Our starting design is a helical minibinder of 93 residues, set against a Hypervirulence associated protein TUDOR domain-containing protein from Sphingobium. The structures we discuss, and every effect on binding, come from computer prediction and not from experiment.

The target, which may be one domain of that protein, reads: MPDRLHKGMRVRWNWGQGVGRGRIAACFDHQVEYRIEGMQVRRNGSRQNPACLVITDTGSEVLKLWSELSAS

The starting design reads: MASRRERRLVRRLVRLLRREVRGLDPSEMFGFLVDRAVDVMAEEVDELSPEELAEAGVEAGIEVMAGRNGRVDRAFRRRLRRKLRRAARALRR

Here is the predicted structure of the unmutated complex.
Amino acid sequence: MPDRLHKGMRVRWNWGQGVGRGRIAACFDHQVEYRIEGMQVRRNGSRQNPACLVITDTGSEVLKLWSELSAS
Amino acid sequence: MASRRERRLVRRLVRLLRREVRGLDPSEMFGFLVDRAVDVMAEEVDELSPEELAEAGVEAGIEVMAGRNGRVDRAFRRRLRRKLRRAARALRR
């Protein structure tokens, strides 16, 4: 099992051809759906690969699976 | 009328964004544009006003979006402008 993710954890991810950075605002062990900037975004979170709502350093939201994130 | 510095900023940001949006999840485009625009705007905060910085970011973002999808949603443009204006003012503080 991956290490437990928690609110406030600093993370990074591959973002296009660069890197995104931010903090976890919430994690979900099930499928979640969020409306982000006018688009419906769905991620199939699970116990082994949670769906994480991340607030980027510039205040935007992204919904990423745990497997897409690294500790920063 | 856009200044020489403002036009240079737009050009630089468009080049950066075109390289970096390849393979980007469409649902993440808005946040991505904001993030990269803020990084570049921070380098010009002493040379351009918050409004000039925000408009440059919007123009660059719209140009990249138009080249990728052909048409830009008016709601997207409005939300991007609001976010970049807020970010540009924060950089001054």

The binder's second helix lies across the target's strands. Its Glu28, Phe32 and Asp35 gather around target Trp15, while Ser27, Phe30, Arg36 and Val38 meet target Met39, Glu37, Val19 and Thr58, respectively. The first helix and the following loop reach target Trp15, Gly16, Gln17 and Arg43, and the fourth helix meets target Glu37 and Gly59. Each design is compared with the best so far, which we call the parent sequence.

Should D35G be avoided? Yes, predicted binding drops. Binder Asp35 rests against target Trp15 and Thr58, whereas glycine only grazes Thr58. Some packing appears elsewhere, but hydrogen bonds to target Gln17 and Val19 disappear. Glycine removes the side chain and tends to loosen a helix, and either effect could be responsible. We keep aspartate.

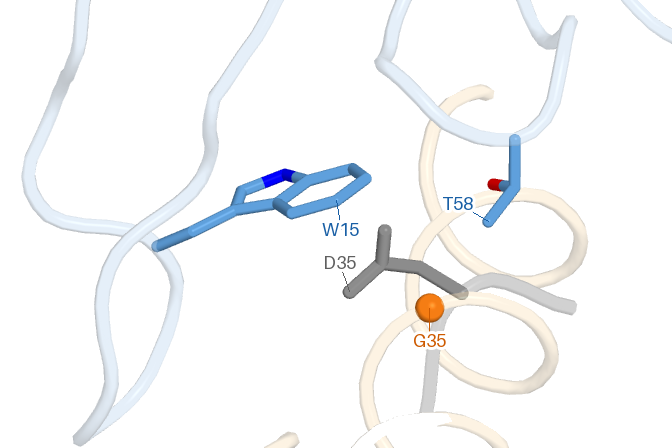
D35G, with the old side chain in gray, the new residue in orange, and target Trp15 and Thr58 in blue. Each close-up shows one of several predicted models, with close polar atoms joined by dashes; the text follows the consensus of the predictions, so the two can differ.

Does the V34F design still hold onto the target as well as before? No, it is predicted to hold on less well. Val34, in the binder's second helix, lightly brushes target Thr58 and Ser60, and phenylalanine makes fuller contact with Thr58. That added contact does not explain the decline. Valine stays.

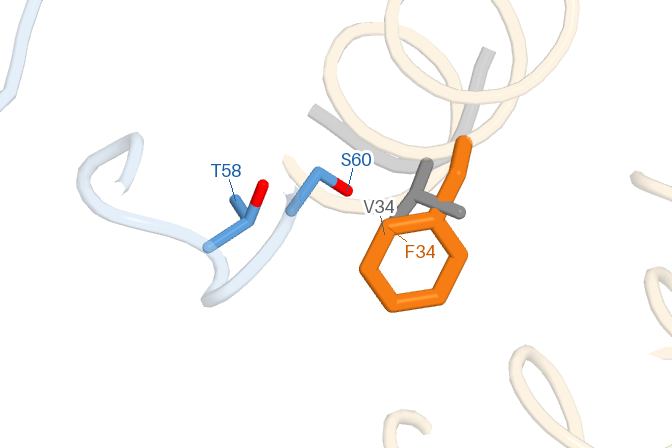
V34F beside target Thr58 and Ser60.

True or false: compared with the parent sequence, E28L changes binding very little. False; predicted binding deteriorates sharply. Binder Glu28 lies against target Trp15, hydrogen bonds to it, and forms a salt bridge with target Lys64. With leucine, the binder can no longer be placed reliably. Leucine offers hydrophobic surface but neither polar interaction, which suggests that packing alone is insufficient here. We keep glutamate.

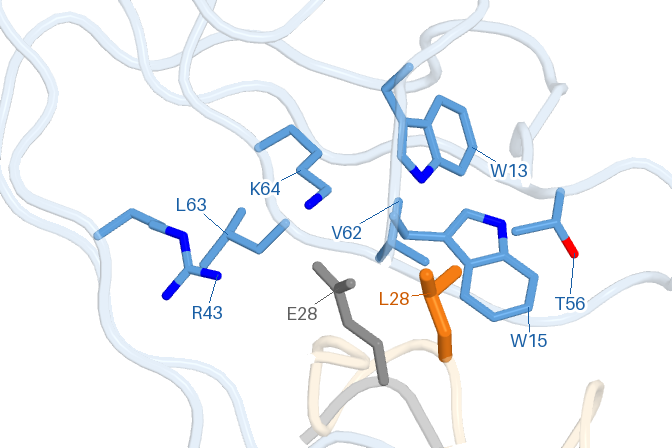
E28L among target residues including Trp15, Arg43, Val62 and Lys64.

Does R22H/K83R weaken the interaction between binder and target? No, the modelled interaction tightens. In the binder's loop, His22 keeps the backbone hydrogen bond and packing that arginine has with target Gln17. In the fourth helix, Lys83 bonds to the backbone of target Gly59, while Arg83 forms a salt bridge with target Glu37 and a hydrogen bond to target Ser60. Arginine's broad charged tip may suit these partners, though this pair alone cannot assign the credit. Both replacements enter the parent sequence.

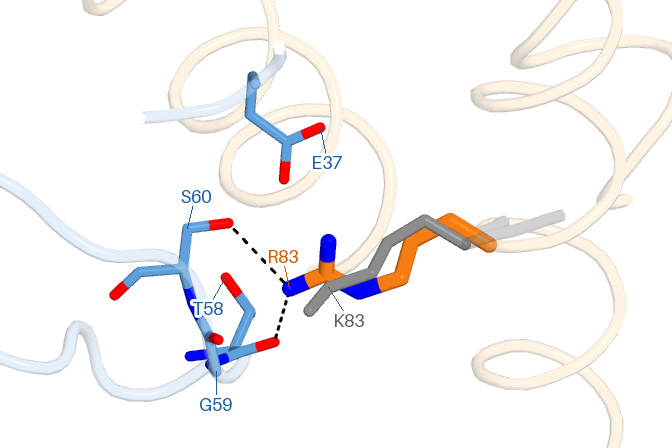
K83R with target Glu37, Thr58, Gly59 and Ser60.

Should H22R be avoided? Not necessarily; it is predicted to be neutral. The restored arginine loses histidine's packing against target Gln17 but keeps the backbone hydrogen bond, which needs no particular side chain. Since this design differs from the start only by K83R, that replacement looks like the source of the earlier gain. The parent sequence retains His22.

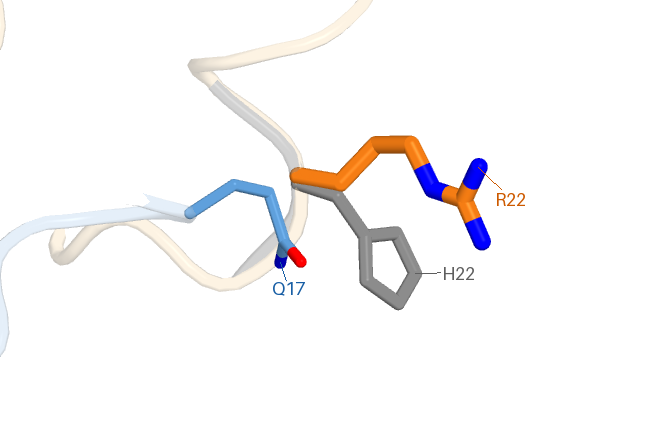
H22R next to target Gln17.

Does the D25W/R36V design grip the target as well as the parent sequence does? No, its predicted grip is far weaker, and no dependable placement emerges. In the parent sequence, loop residue Asp25 pairs with target Arg43, and Arg36 hydrogen bonds to the backbone of target Val19. Tryptophan lacks the charge and valine's side chain cannot donate the bond, so either loss could matter. Neither replacement is kept.

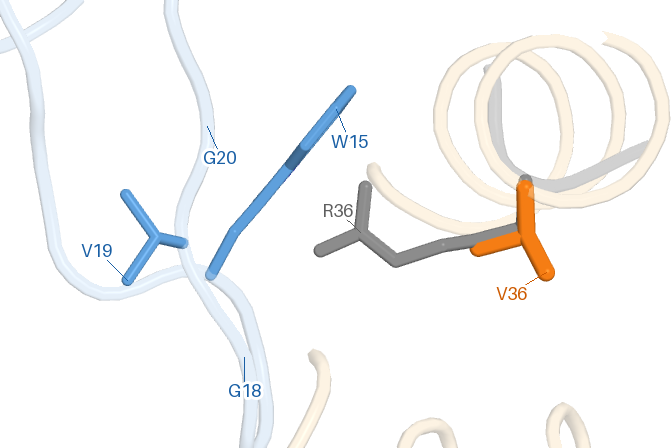
R36V, laid onto the parent's pose, with target Trp15, Gly18, Val19 and Gly20.

True or false: F32H/V38T makes little difference to binding. False; computed binding deteriorates. Binder His32 still meets target Trp15 and binder Thr38 still meets target Thr58, but the binder's His22 loses its hold on target Gln17. Both new side chains are more polar and may make poorer packing partners, though we cannot separate their effects. The parent sequence stands.

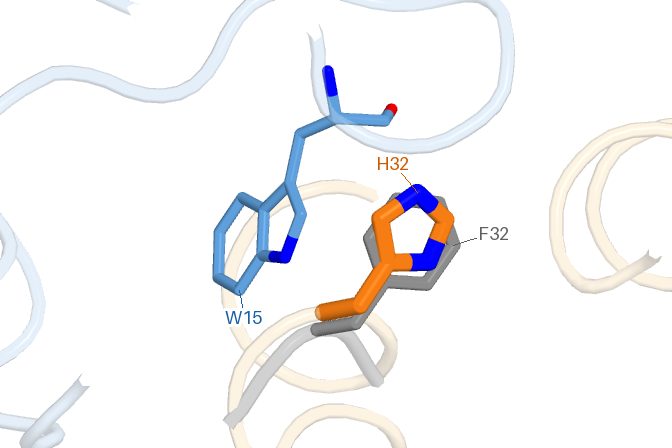
F32H against target Trp15.

Does E20L/E28I weaken the interaction? Yes, it is predicted to weaken it greatly, leaving the binder's position uncertain. Glu20, in the binder's first helix, bonds to target Gln17 backbone to backbone, which leucine could in principle also do. Isoleucine, however, cannot reproduce binder Glu28's polar links to target Trp15 and Lys64. Given E28L, position 28 is the likelier cause, although E20L is not tested alone. We discard both.

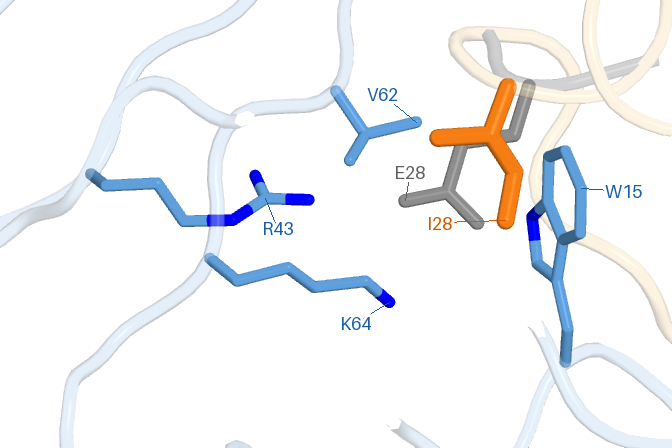
E28I, laid onto the parent's pose, with target Trp15, Arg43, Val62 and Lys64.

Should we steer clear of P26Q/V38Q? Yes, predicted binding drops steeply. In the binder's second helix, Pro26 only skims target Met39 and Gln26 makes fuller contact, while Gln38 rests on target Thr58 as valine does. These contacts do not account for so large a loss. Proline may help shape the start of the helix, or compact valine may fit better than flexible glutamine. Neither replacement goes forward.

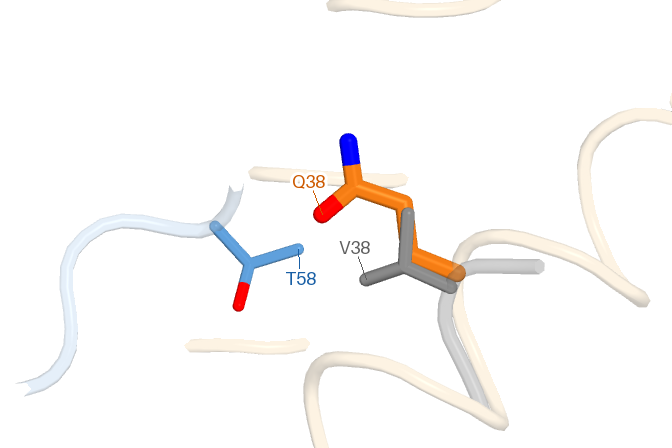
V38Q beside target Thr58.

Does the L24V design still hold onto the target as well as before? Yes, and it is predicted to hold even better. Leu24, in the binder's loop, touches target Trp15 and Gly16. Valine keeps only the Trp15 contact, while binder Glu20 gains packing against target Gly18. Perhaps the shorter side chain lets this stretch settle more comfortably. L24V joins the parent sequence.

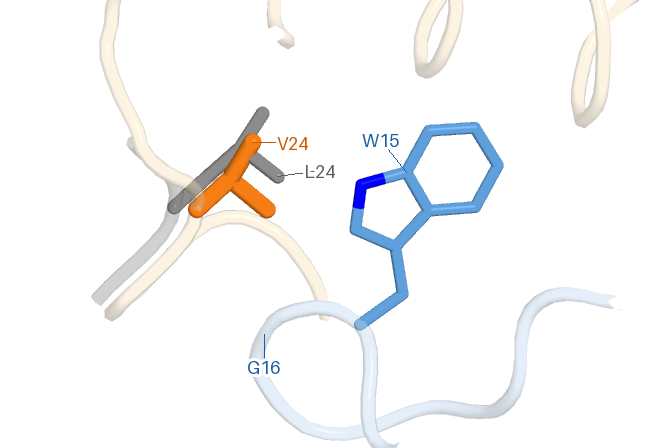
L24V with target Trp15 and Gly16.

True or false: compared with this new parent sequence, S27D changes binding very little. False; modelled binding deteriorates. Binder Ser27 sits against target Met39 and Val41. Aspartate keeps the Val41 contact and gains a salt bridge with target Arg43, but leaves Met39, and binder Val24, Glu28 and Arg83 lose contacts with target Trp15, Val62 and Thr58, respectively. Since Arg43 already pairs with binder Asp25 and Glu28, another negative charge may crowd the site. Serine stays.

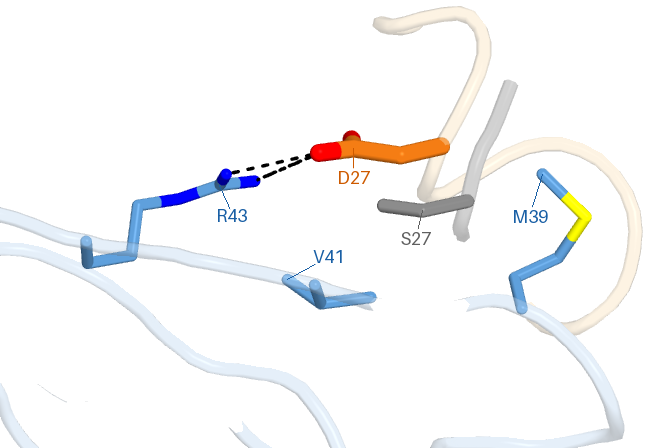
S27D with target Met39, Val41 and Arg43.

Does V24K/F30L loosen the binder's hold? Yes, the predicted interaction is much weaker. Binder Leu30 still meets target Glu37 as phenylalanine does, but Lys24 trades valine's packing against target Trp15 for glancing contact with Trp15 and Gly16. The binder shifts, and its Glu20 and His22 lose their backbone hydrogen bonds to target Gln17. A long, charged side chain may unsettle the loop, though F30L could contribute. We keep neither.

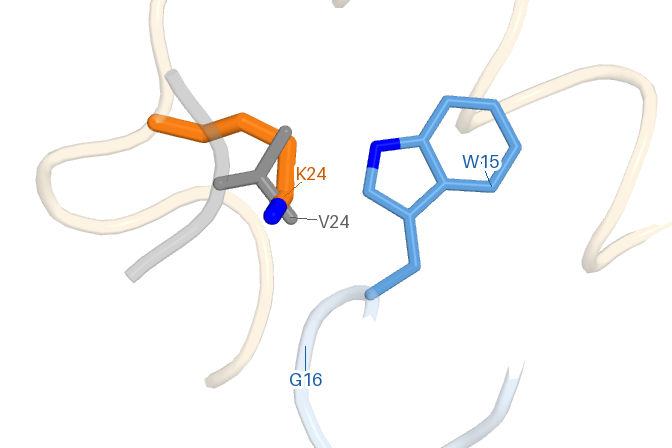
V24K near target Trp15 and Gly16.

Is F32E a replacement to avoid? Yes, predicted binding falls a long way, and no trustworthy arrangement of the complex remains. Binder Phe32 sets an aromatic ring against target Trp15. Glutamate removes that ring and puts a negative charge one helical turn from binder Glu28, probably a poor exchange at a packing site. Phenylalanine stays.

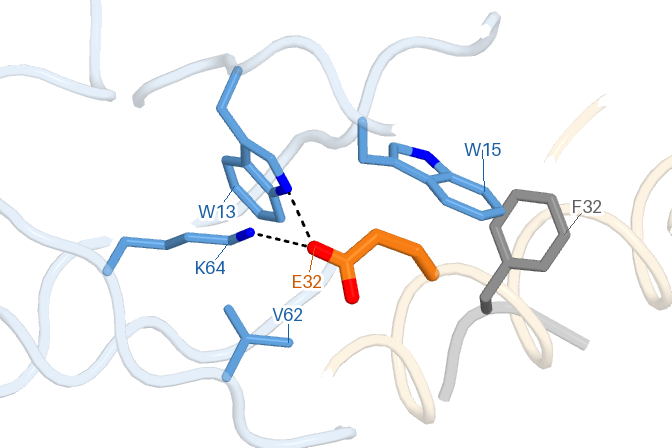
F32E with target Trp13, Trp15, Val62 and Lys64.

Does the D25N/F32R design hold on as well as the parent sequence? No, it is expected to hold far less well, and its placement is unresolved. Asparagine keeps the shape of binder Asp25 but lacks the charge that pairs with target Arg43. Arginine replaces the ring against target Trp15 with a flexible, charged chain. The outcome echoes F32E, but either replacement could be responsible, and both are dropped.

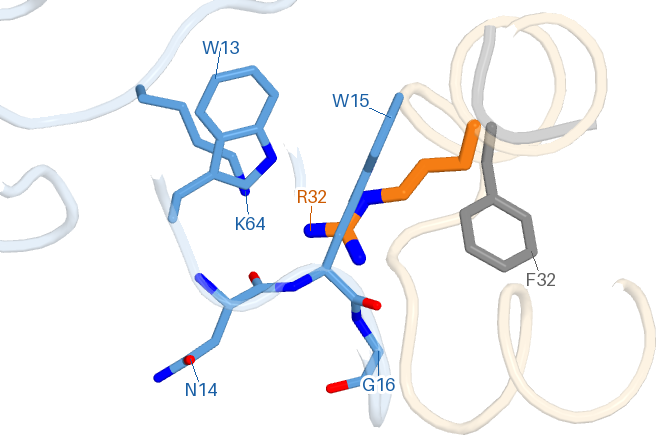
F32R, laid onto the parent's pose, near target residues including Trp13, Trp15 and Lys64.

True or false: R36A leaves binding much as it is. False; computed binding deteriorates badly, and the binder finds no convincing seat. Binder Arg36 reaches from the second helix to the backbone of target Val19, in a strand. Alanine's side chain has neither the length nor a hydrogen bond donor. Because this replacement comes alone, we can infer that the arginine itself matters, and we keep it.

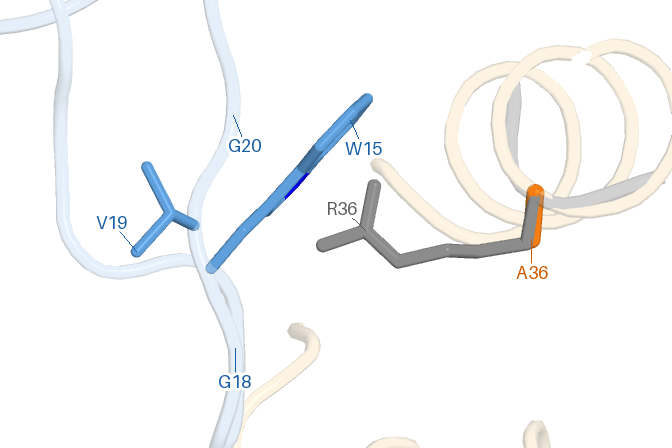
R36A, laid onto the parent's pose, with target Trp15, Gly18, Val19 and Gly20.

Does F32W/R79N weaken the interaction? No, the predicted interaction is essentially unaffected. Binder Trp32 preserves aromatic packing against target Trp15, while Asn79 gives up arginine's salt bridge with target Glu37 and finds no lasting partner. Binder Val24 and Ser27 also lose some packing. A larger ring seems acceptable and that bridge dispensable, although a gain from one replacement could mask a loss from the other. The parent sequence is unchanged.

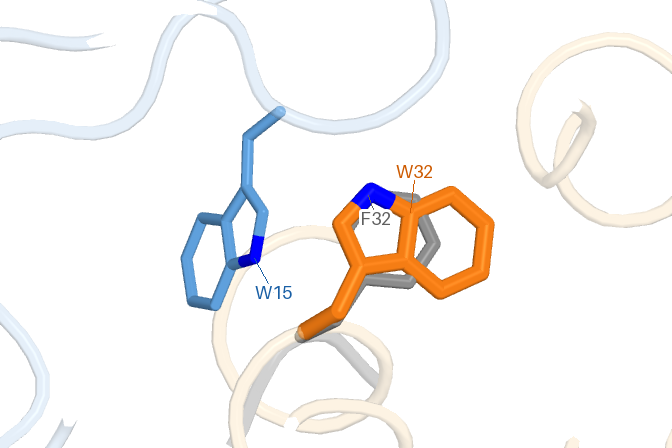
F32W against target Trp15.

Should E28I/F32L be avoided? Yes, predicted binding drops heavily, with no reliable docking. In the parent sequence, Glu28 hydrogen bonds to target Trp15, lies against Trp15 and Val62, and pairs with target Arg43 and Lys64. Isoleucine cannot supply the polar links, and leucine removes binder Phe32's ring. Since E28L alone already fares badly, we learn little about leucine at position 32. Neither replacement is retained.

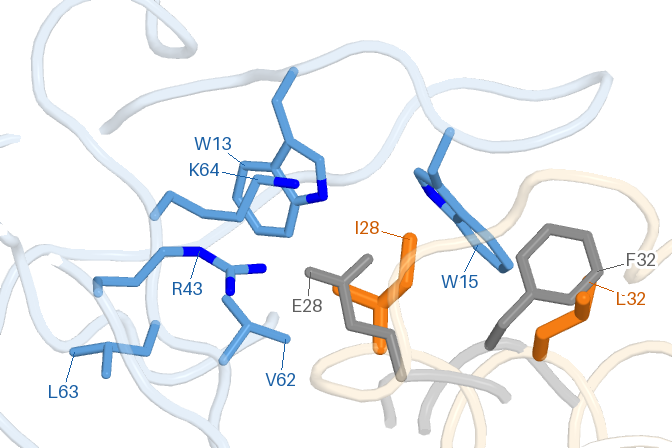
E28I/F32L among target residues including Trp15, Arg43, Val62 and Lys64.

Does the E20W/R36L design still hold onto the target as well as before? No, its modelled hold is much poorer. Binder Trp20 keeps the backbone hydrogen bond to target Gln17 and the contact with Gly18, and adds packing against Gln17. Binder Leu36 loses arginine's bond to target Val19 without finding another partner, and binder Ser27 leaves target Met39. Losing Arg36 is the likelier cause, given R36A, though the pair does not prove it. We keep neither.

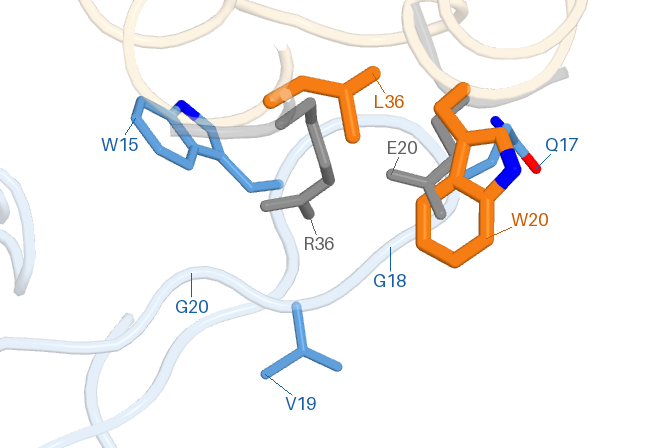
E20W/R36L with target Trp15, Gln17, Gly18, Val19 and Gly20.

True or false: compared with the parent sequence, E28N changes binding very little. False; predicted binding deteriorates severely, and the binder cannot be positioned with confidence. Asparagine can form hydrogen bonds, but it is shorter than glutamate and uncharged. Polarity alone therefore seems insufficient, and engaging target Trp15, Arg43 and Lys64 probably takes glutamate's reach, its charge, or both. Binder Glu28 stays.

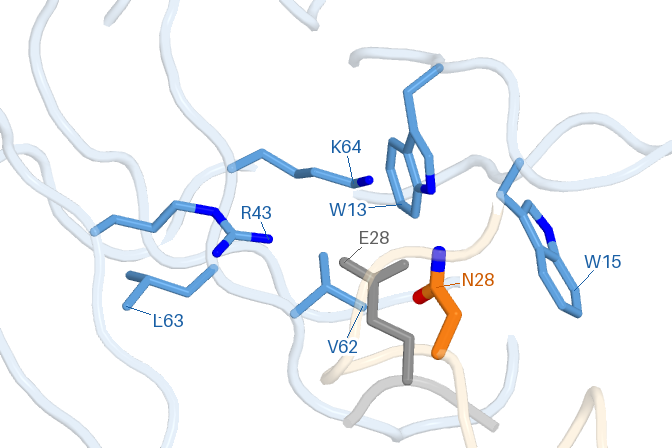
E28N among target residues including Trp15, Arg43, Val62 and Lys64.

The best design overall carries R22H/L24V/K83R. It is predicted to bind better than the start, with a confidently modelled interface.

Its sequence is: MASRRERRLVRRLVRLLRREVHGVDPSEMFGFLVDRAVDVMAEEVDELSPEELAEAGVEAGIEVMAGRNGRVDRAFRRRLRRRLRRAARALRR

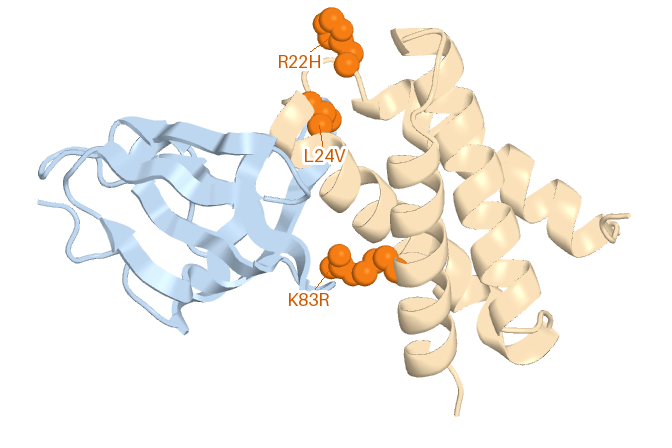
The whole final complex, with the target in pale blue, the binder in pale orange, and the side chains changed by R22H/L24V/K83R as orange spheres.

So what does this target want from a binder? The predictions favor a second helix carrying glutamate at 28 for target Trp15, Arg43 and Lys64, a large hydrophobic aromatic ring at 32 against target Trp15, and arginine at 36 to reach the backbone of target Val19. Around that core, they prefer valine to leucine at binder position 24, beside target Trp15, and arginine to lysine at 83, which in the final complex bonds to the backbone of target Thr58. Binder position 22 accepts histidine or arginine, and 79 may also have some freedom.

The predictions disfavor hydrophobic or shorter neutral side chains at binder position 28, glutamate at 32, and short nonpolar ones at 36. Less strongly, they disfavor aspartate at 27, phenylalanine at 34 and glycine at 35. They also lean toward keeping binder Asp25, Pro26, Phe30 and Val38, though that evidence comes only from paired replacements. Overall, they favor preserving the arrangement around target Trp15 over simply adding contacts nearby.